# Variants of a minibinder against a Caudoviricetes 8-oxo-dGTP diphosphatase

The target was 8-oxo-dGTP diphosphatase from Caudoviricetes.

Target sequence: MEKRGVYAIIRNTATGDVLLARRSAKVNNAGTWNLPGGRLDSGEKAAVALRRELAEELGWHTIKSEPWKRIKADKLDADRVYVLINLTHVPPITLNDEHDRFLWIQPQMLRLFQTNPPTKHFLSTVNVLEVLNHG

Starting binder sequence: MPLPKDVEIRLKSITLEYDEDGEVKRATIEFVASAPGHPPFTRRFVYDADEENGKGKTVEVYIADALDRFEAQYLAARAAAQ

A model of the two together, with the target as the first chain:
Amino acid sequence: MEKRGVYAIIRNTATGDVLLARRSAKVNNAGTWNLPGGRLDSGEKAAVALRRELAEELGWHTIKSEPWKRIKADKLDADRVYVLINLTHVPPITLNDEHDRFLWIQPQMLRLFQTNPPTKHFLSTVNVLEVLNHG
Amino acid sequence: MPLPKDVEIRLKSITLEYDEDGEVKRATIEFVASAPGHPPFTRRFVYDADEENGKGKTVEVYIADALDRFEAQYLAARAAAQ
């Protein structure tokens, strides 16, 4: 079973805000917030998996991958890939049934949210403001 | 009741006030909703640990409650504008 996951820090460059989505009652960790993303299919590259997950979770079928930047930090989990996506124009969000809410949040406020394990690990390990300022 | 697909909700600000023990005494939470063809909709919610709306609750609970109330108010305002 594939253990690797890929997750996106999606930033609206006009506001500097980052996207979180709240998990619905139909999935584990219901009611917690997460960075969009998920596990890789067997043999799937991380960029391909993230594009698939964004289409499924947010309805984004035509997001260009060229502005995507892999986030590197010393303490990040080797089984998880985190990608910064800077958007100057945010496409409309259409949630599937795995999430019931989304919210744009200033980066310094992200730690105030009850988050799922991959997102909590990222936020506890990475200085998000430094990553966003240098990404 | 689901939000319209054209709506973007932002957490505009959170201001936390602390008591002498370093615990959160008051939280002021502000959301803004934006949609094409609609004026911006902004609401502010205040939670106080000494009052009924904040007693025995954490900031995470305040944020969740404020968001639910904000969305209900937004939907009501949008319906009234039609």
């Amino acid at each position: 079973m594939e253990k690797r996951g890929v997750y996106a820090i999606i930033r609206n460059t006009a506001t500097g805000d980052v996207l979180l989505a709240r998990r619905s009652a139909k999935v584990n960790n219901a009611g917690t917030w997460n960075l969009p993303g998920g596990r890789l299919d067997s043999g799937e590259k991380a960029a391909v998996a993230l594009r698939r997950e964004l289409a499924e979770e947010l309805g984004w079928h035509t997001i260009k991958s060229e502005p995507w930047k892999r986030i590197k930090a010393d303490k990040l989990d080797a089984d998880r890939v985190y990608v910064l996506i800077n958007l100057t124009h945010v496409p409309p969000i259409t949630l599937n049934d795995e999430h019931d809410r989304f919210l744009w949040i200033q980066p310094q406020m992200l730690r105030l949210f009850q988050t799922n394990p991959p997102t909590k690990h990222f936020l506890s390990t990475v200085n998000v403001l430094e990553v966003l300022n240098h990404g | 009741m689901p939000l319209p697909k054209d709506v973007e909700i932002r957490l505009k600000s959170i201001t936390l006030e602390y008591d002498e023990d370093g615990e959160v005494k008051r939280a002021t939470i502000e959301f803004v909703a934006s949609a094409p063809g609609h004026p911006p909709f902004t609401r502010r919610f205040v939670y106080d640990a000494d009052e009924e709306n904040g007693k025995g609750k954490t900031v995470e609970v305040y944020i969740a409650d404020a968001l639910d109330r904000f969305e209900a108010q937004y939907l009501a305002a949008r319906a009234a504008a039609q």

All structures and outcomes here were predicted computationally, and binding was never measured.

## Step 1: I14L

Ile14, on the binder's first strand, rested against the target's Leu112. Changing it to leucine was predicted to be neutral, so the starting design remained the parent sequence. Leucine also reached the target's Met109, but the two similar hydrophobic side chains apparently served equally well.

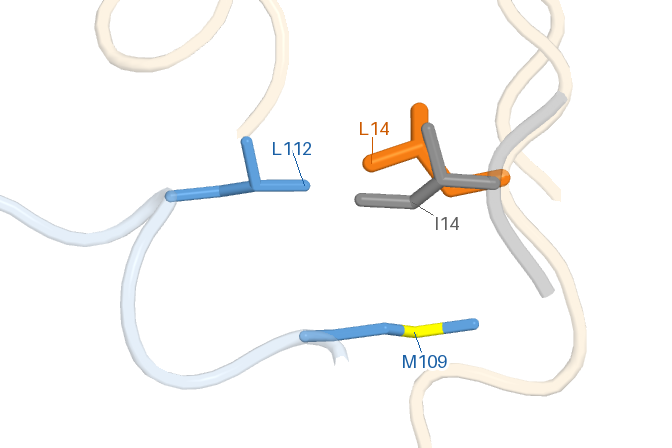
I14L, with the old side chain in gray, the new one in orange, and target residues Met109 and Leu112 in blue. In every panel, a dashed line is a polar contact in that particular model; the text counts only contacts that most of the models share.

## Step 2: E8Q

On the same strand, Glu8 lay against the target's Trp104 and hydrogen-bonded to it. The calculation favored glutamine, which was carried forward. Gln8 kept that hydrogen bond and added one to the backbone of target Pro91. The likely reason is that an amide can donate a hydrogen to a backbone carbonyl, which a charged carboxylate cannot.

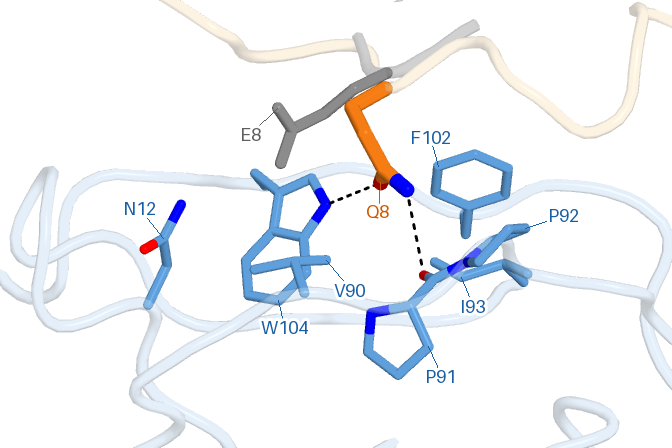
E8Q among target residues including Pro91, Ile93 and Trp104.

## Step 3: E60P/A64D

In the binder's helix, Glu60 contacted the target's Gln114, while Ala64 only grazed its Arg22. The pair gave a predicted gain and was kept. Pro60 still met Gln114, and Asp64 formed a salt bridge with Arg22 and a hydrogen bond to target Trp33. These polar contacts offered a plausible explanation, although this step did not separate the two changes.

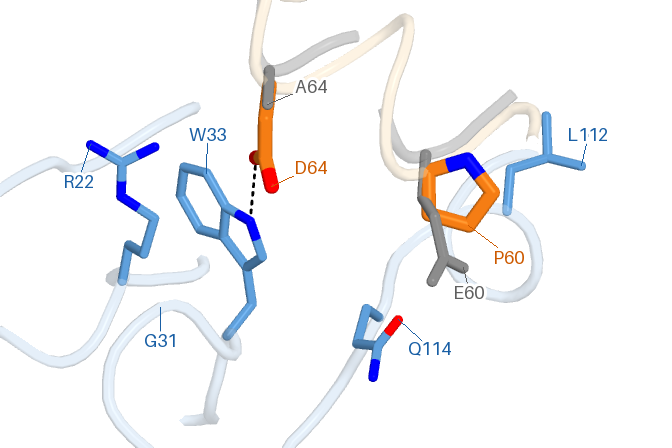
E60P/A64D with target residues Arg22, Trp33 and Gln114.

## Step 4: K5P/D68E

The binder's loop residue Lys5 brushed target Pro92, Ile93 and Thr94, and its helix residue Asp68 formed a salt bridge with target Arg101. Together the changes were predicted to be beneficial, and both entered the parent sequence. Pro5 made a main-chain hydrogen bond with Ile93, whereas Glu68 kept only a faint contact with Arg101. Proline may have steadied the loop, but neither change was tried alone.

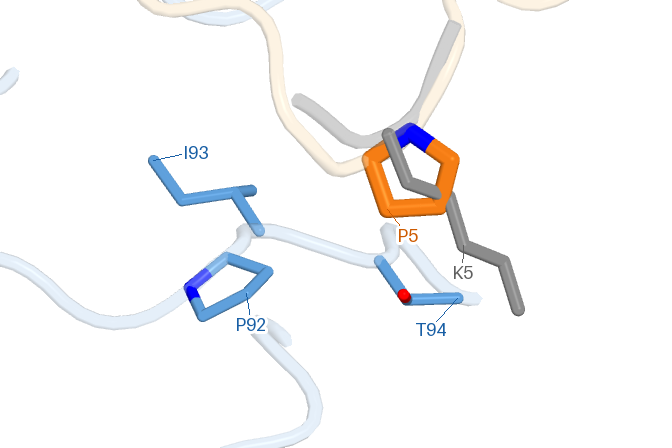
K5P beside target residues Pro92, Ile93 and Thr94.

## Step 5: D64G

Glycine replaced the binder's Asp64, which had bonded to the target's Arg22 and Trp33. This was disfavored by the calculation, and aspartate stayed. Both bonds vanished, and binder Ile63 lost touch with target Leu112. Binder Glu68 picked up Arg22, apparently without making up the difference. Glycine's flexibility may also have weakened the helix.

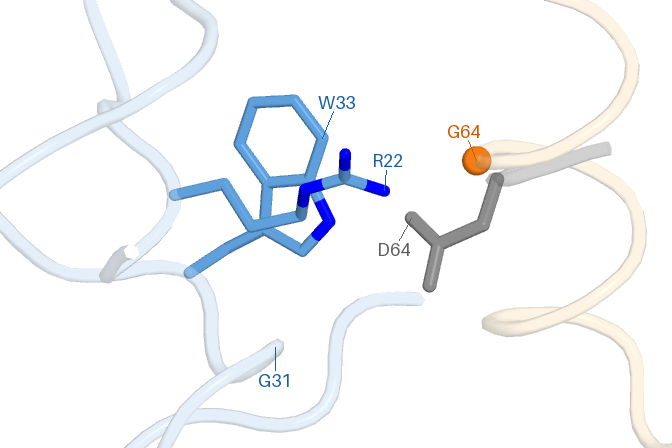
D64G with target residues Arg22, Gly31 and Trp33.

## Step 6: K12R

Lys12, in the binder's first strand, hydrogen-bonded through its backbone to target Gln106. Arginine made no predicted difference and was not retained. The bond persisted, as expected of one that does not involve the binder's side chain.

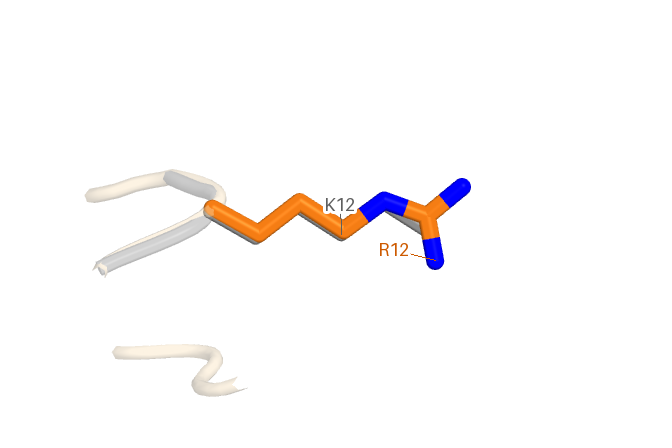
K12R, with no target residue near enough to be drawn.

## Step 7: I14L

In the current parent sequence, Ile14 touched both Met109 and Leu112 of the target. Leucine was again predicted to be neutral and was left out. It contacted only Leu112, which binder Leu16 now reached and binder Ile63 no longer did. The packing seemed merely to have been redistributed.

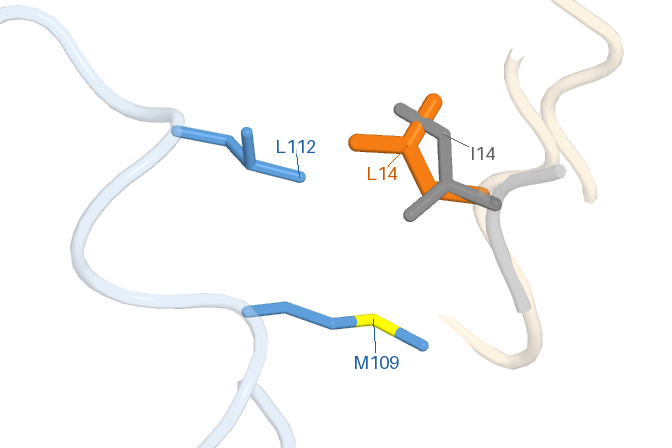
I14L next to target residues Met109 and Leu112.

## Step 8: K12I

The binder's Lys12, with its backbone bond to target Gln106, became isoleucine. The change was predicted to be harmless but brought no gain, so lysine remained. The bond survived with a branched, uncharged side chain, suggesting that the positive charge mattered little here.

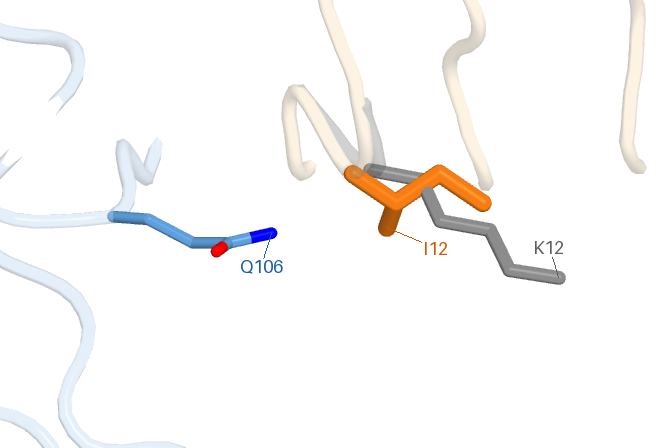
K12I beside target residue Gln106.

## Step 9: D64Y

Tyrosine took the place of binder Asp64, the partner of target Arg22 and Trp33. The result was a predicted loss, and the change was dropped. The ring lay against both residues and target Gly31, and Tyr64 hydrogen-bonded to the Gly31 backbone, while binder Ile63 left target Leu112. Taken with the glycine result, this suggested that the site preferred a small carboxylate to added contact surface.

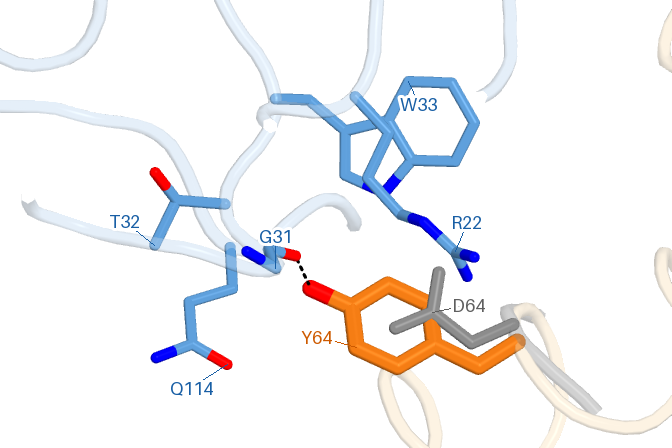
D64Y among target residues including Arg22, Gly31 and Trp33.

## Step 10: I63K

Ile63, on the binder's helix, nestled against target Leu112 and Phe113. Lysine there was predicted to be deleterious and was not kept. It held only Phe113, and at target Leu103 the binder's Leu67 took over from Leu11. A charged group was probably costly in this hydrophobic patch.

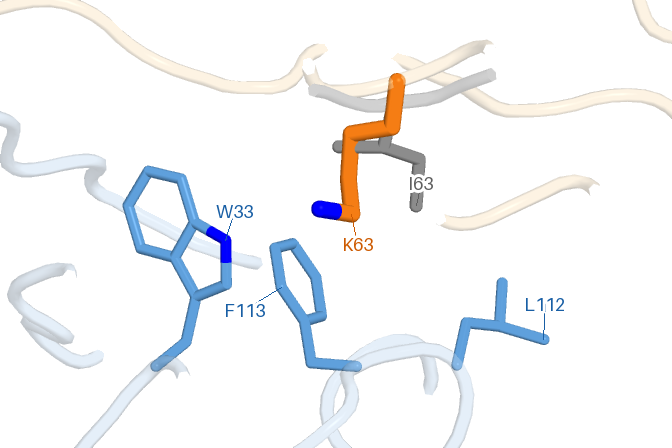
I63K with target residues Trp33, Leu112 and Phe113.

## Step 11: Q8M/K12E

Binder Gln8 hydrogen-bonded to the target's Trp104 and Pro91 backbone, and the main chain of binder Lys12 to target Gln106. The calculation disfavored the double change, leaving the parent sequence as it was. Met8 traded its hydrogen bonds for nonpolar contact with target Val90 and Trp104, while Glu12 kept the backbone bond. Since position 12 had tolerated other residues, the lost amide was the likelier cause, though the charge reversal may have contributed.

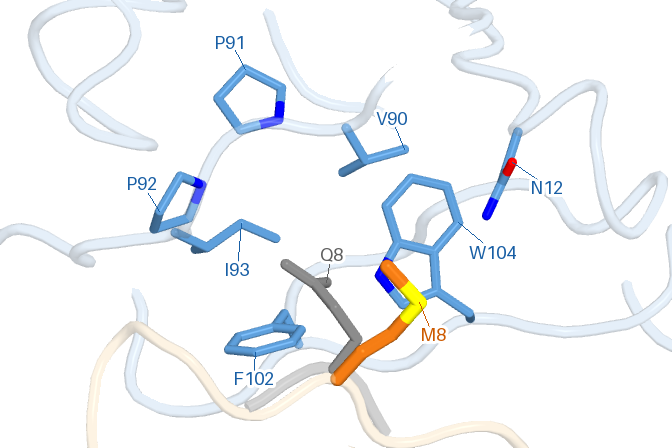
Q8M with target residues Val90, Pro91 and Trp104.

## Step 12: R10P

Arg10, in the binder's first strand, lay across target Thr15 and Trp104 and formed a salt bridge with target Asp17. Proline produced a large predicted loss and was rejected. It scarcely reached Asp17 or Trp104, and the damage spread: binder Pro5 and Gln8 lost their bonds to the target backbone, and binder Leu11 left target Leu103. Besides removing the charge, proline probably distorted the strand that paired with the target.

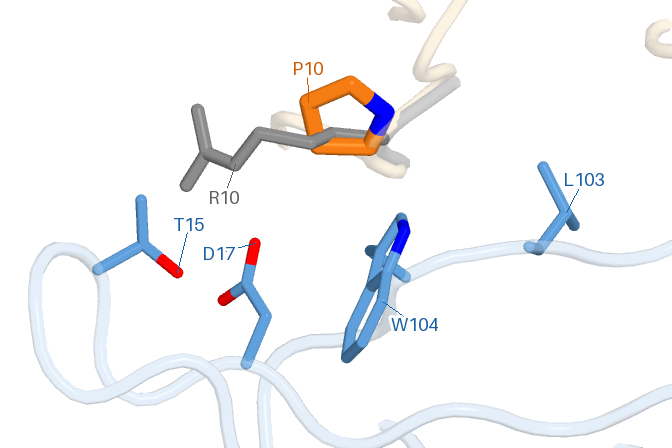
R10P with target residues Thr15, Asp17, Leu103 and Trp104.

## Step 13: F31Y

From the binder's second strand, Phe31 contacted target Leu103. Tyrosine was neither favored nor disfavored, and phenylalanine stayed. The ring made the same contact, so the hydroxyl seemed to be accommodated without adding anything.

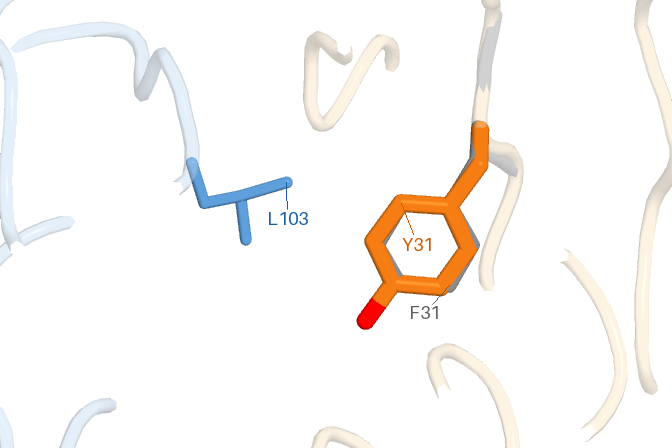
F31Y beside target residue Leu103.

## Step 14: E71A

Glu71, in the binder's helix, leaned on target Arg101 and formed a salt bridge with it. Trimming it to alanine was predicted to be helpful, and this variant became the parent sequence. Ala71 hardly reached Arg101, but binder Glu68 now formed salt bridges with both Arg101 and target Arg22, and the backbone of binder Met1 hydrogen-bonded to Arg101. Removing a competing carboxylate may have freed the arginine for a better arrangement.

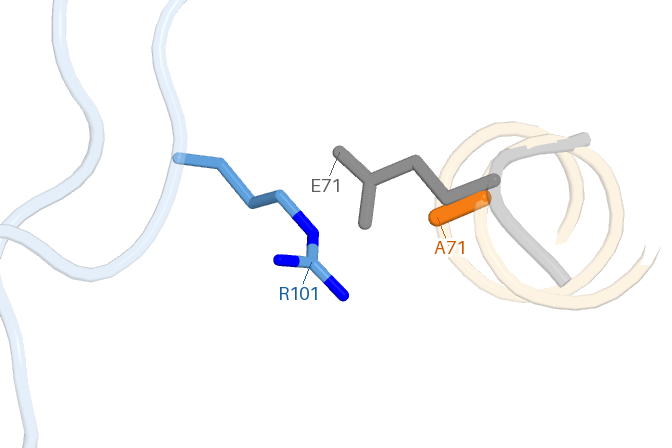
E71A beside target residue Arg101.

## Step 15: I9F/I63F

In the binder's first strand, Ile9 touched target Leu103 and paired with the backbone of target Trp104; in its helix, Ile63 met target Leu112 and Phe113. Two phenylalanines were predicted to be harmful and were not adopted. Phe9 kept the pairing but lost Leu103, while Phe63 contacted target Trp33, Leu103 and Phe113. Binder Gln8, Arg10 and Ile14 lost hold of target Pro91, Thr15 and Leu112, respectively. One or both rings may have crowded the interface.

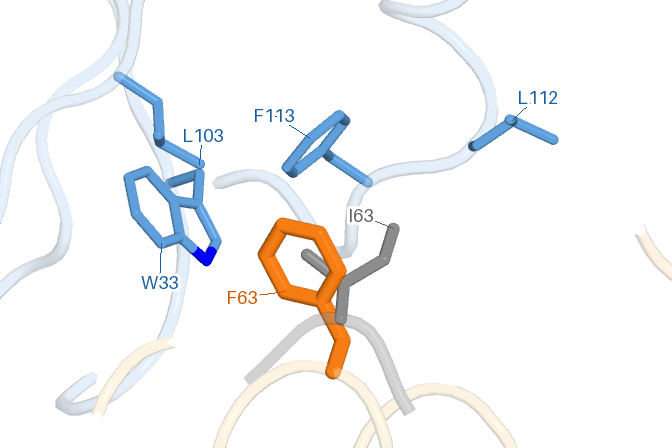
I63F with target residues Trp33, Leu103, Leu112 and Phe113.

## Step 16: L3Q/E68F

The binder's loop residue Leu3 skimmed target Arg101, while its Glu68 bridged Arg101 and target Arg22. The calculation strongly disfavored this pair of changes, and it was discarded. Gln3 had no stable target contact, and Phe68 only brushed Arg101. Losing the salt bridges was the likeliest cause, although a cost from Gln3 could not be excluded.

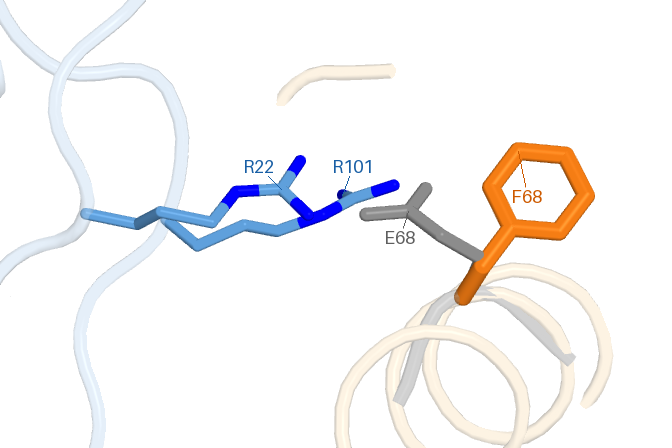
E68F with target residues Arg22 and Arg101.

## Step 17: L11Y/S13D

On the binder's first strand, Leu11 sat against target Leu103 and Phe113 and paired with the target's Trp104 backbone, while Ser13 lightly touched target Gln106. A large predicted loss followed, and neither change was kept. Tyr11 preserved the pairing and the Phe113 contact but exchanged Leu103 for target Ile105 and Met109; Asp13 just grazed Met109. A hydroxyl or a charge near this hydrophobic surface may have been costly, but the contacts alone did not explain so large an effect.

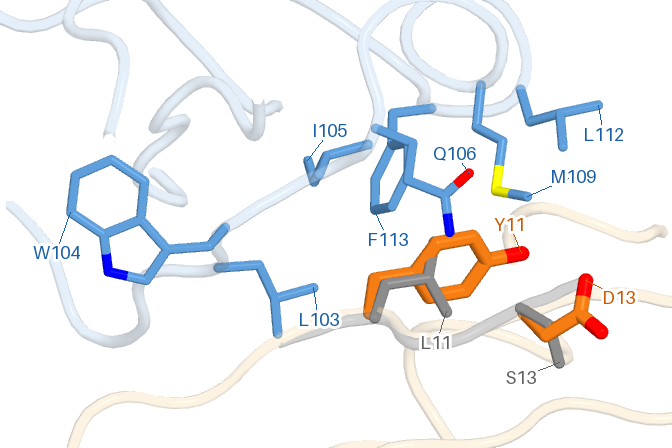
L11Y/S13D among target residues including Leu103, Ile105, Gln106, Met109 and Phe113.

## Step 18: P5I

By now, the binder's Pro5 made only glancing contact with target Pro92, Ile93 and Thr94. Isoleucine was predicted to be neutral, so proline remained. Ile5 sat just as loosely, and binder Pro60 regained target Gln114. Proline's rigidity thus appeared dispensable at position 5, at least in this background.

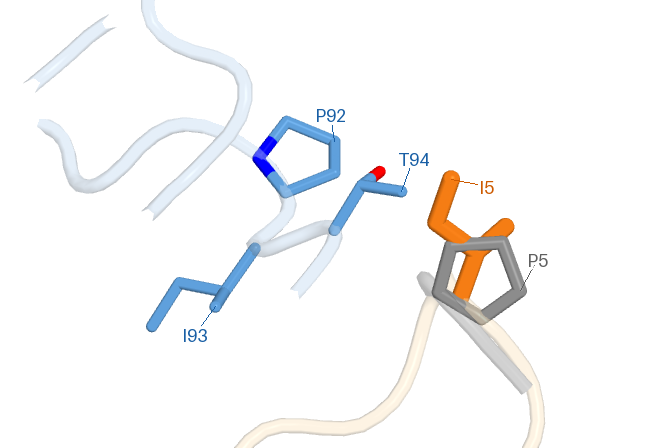
P5I beside target residues Pro92, Ile93 and Thr94.

## Step 19: L11F/L16M

Binder Leu11 contacted target Leu103 and Phe113, and Leu16, farther along the strand, only just reached target Leu112. The changes were predicted to be harmless together, but offered no gain and were not carried forward. Phe11 kept the backbone pairing and met target Ile105, Met109 and Phe113. Met16 stayed peripheral, and binder Ile14 and Ile63 lost Leu112. Because Phe11 made the same contacts as Tyr11, the loss in step 17 more likely came from the hydroxyl or Asp13 than from ring size.

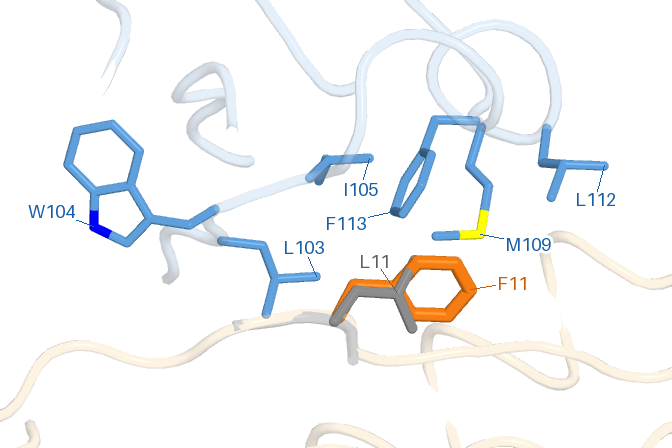
L11F among target residues including Leu103, Ile105, Met109 and Phe113.

## What the predictions favor

The best design was the variant from step 14, carrying K5P/E8Q/E60P/A64D/D68E/E71A. It showed a large predicted gain over the start, and its interface was modelled with confidence.

Final binder sequence: MPLPPDVQIRLKSITLEYDEDGEVKRATIEFVASAPGHPPFTRRFVYDADEENGKGKTVPVYIDDALERFAAQYLAARAAAQ

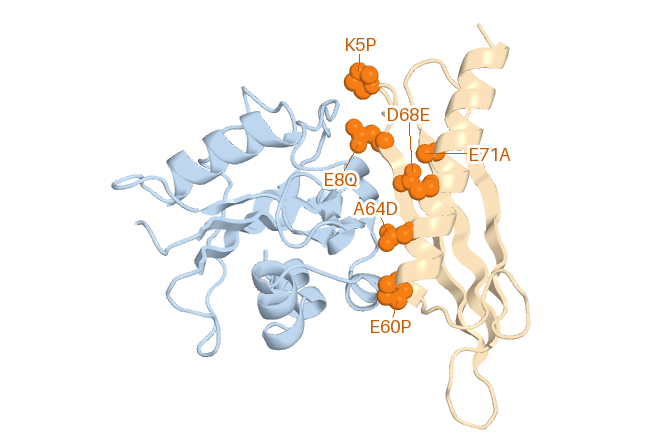
The final complex, with the target in pale blue, the binder in pale orange, and side chains that differ from the start as orange spheres.

The predictions favor a binder strand that pairs with the target's Trp104 backbone through positions 9 and 11. Along that strand they prefer an amide at 8, for target Pro91 and Trp104, and arginine at 10, for target Asp17. Hydrophobic binder residues at 9, 11, 14, 31, 63 and 67 cover the target's Trp33, Leu103, Leu112 and Phe113. On the helix, the preferred pattern is carboxylates at 64 and 68, facing the target's Arg22 and Arg101, with alanine rather than another acid at 71.

Binder positions 5 and 12 tolerated quite different residues, and 14 and 31 accepted conservative changes. The calculations argue against proline at 10, lysine at 63 and giving up the aspartate at 64. With less certainty, because the changes came in pairs, they also discourage nonpolar residues at 8 or 68, aromatic rings at both 9 and 63, and tyrosine at 11 combined with aspartate at 13.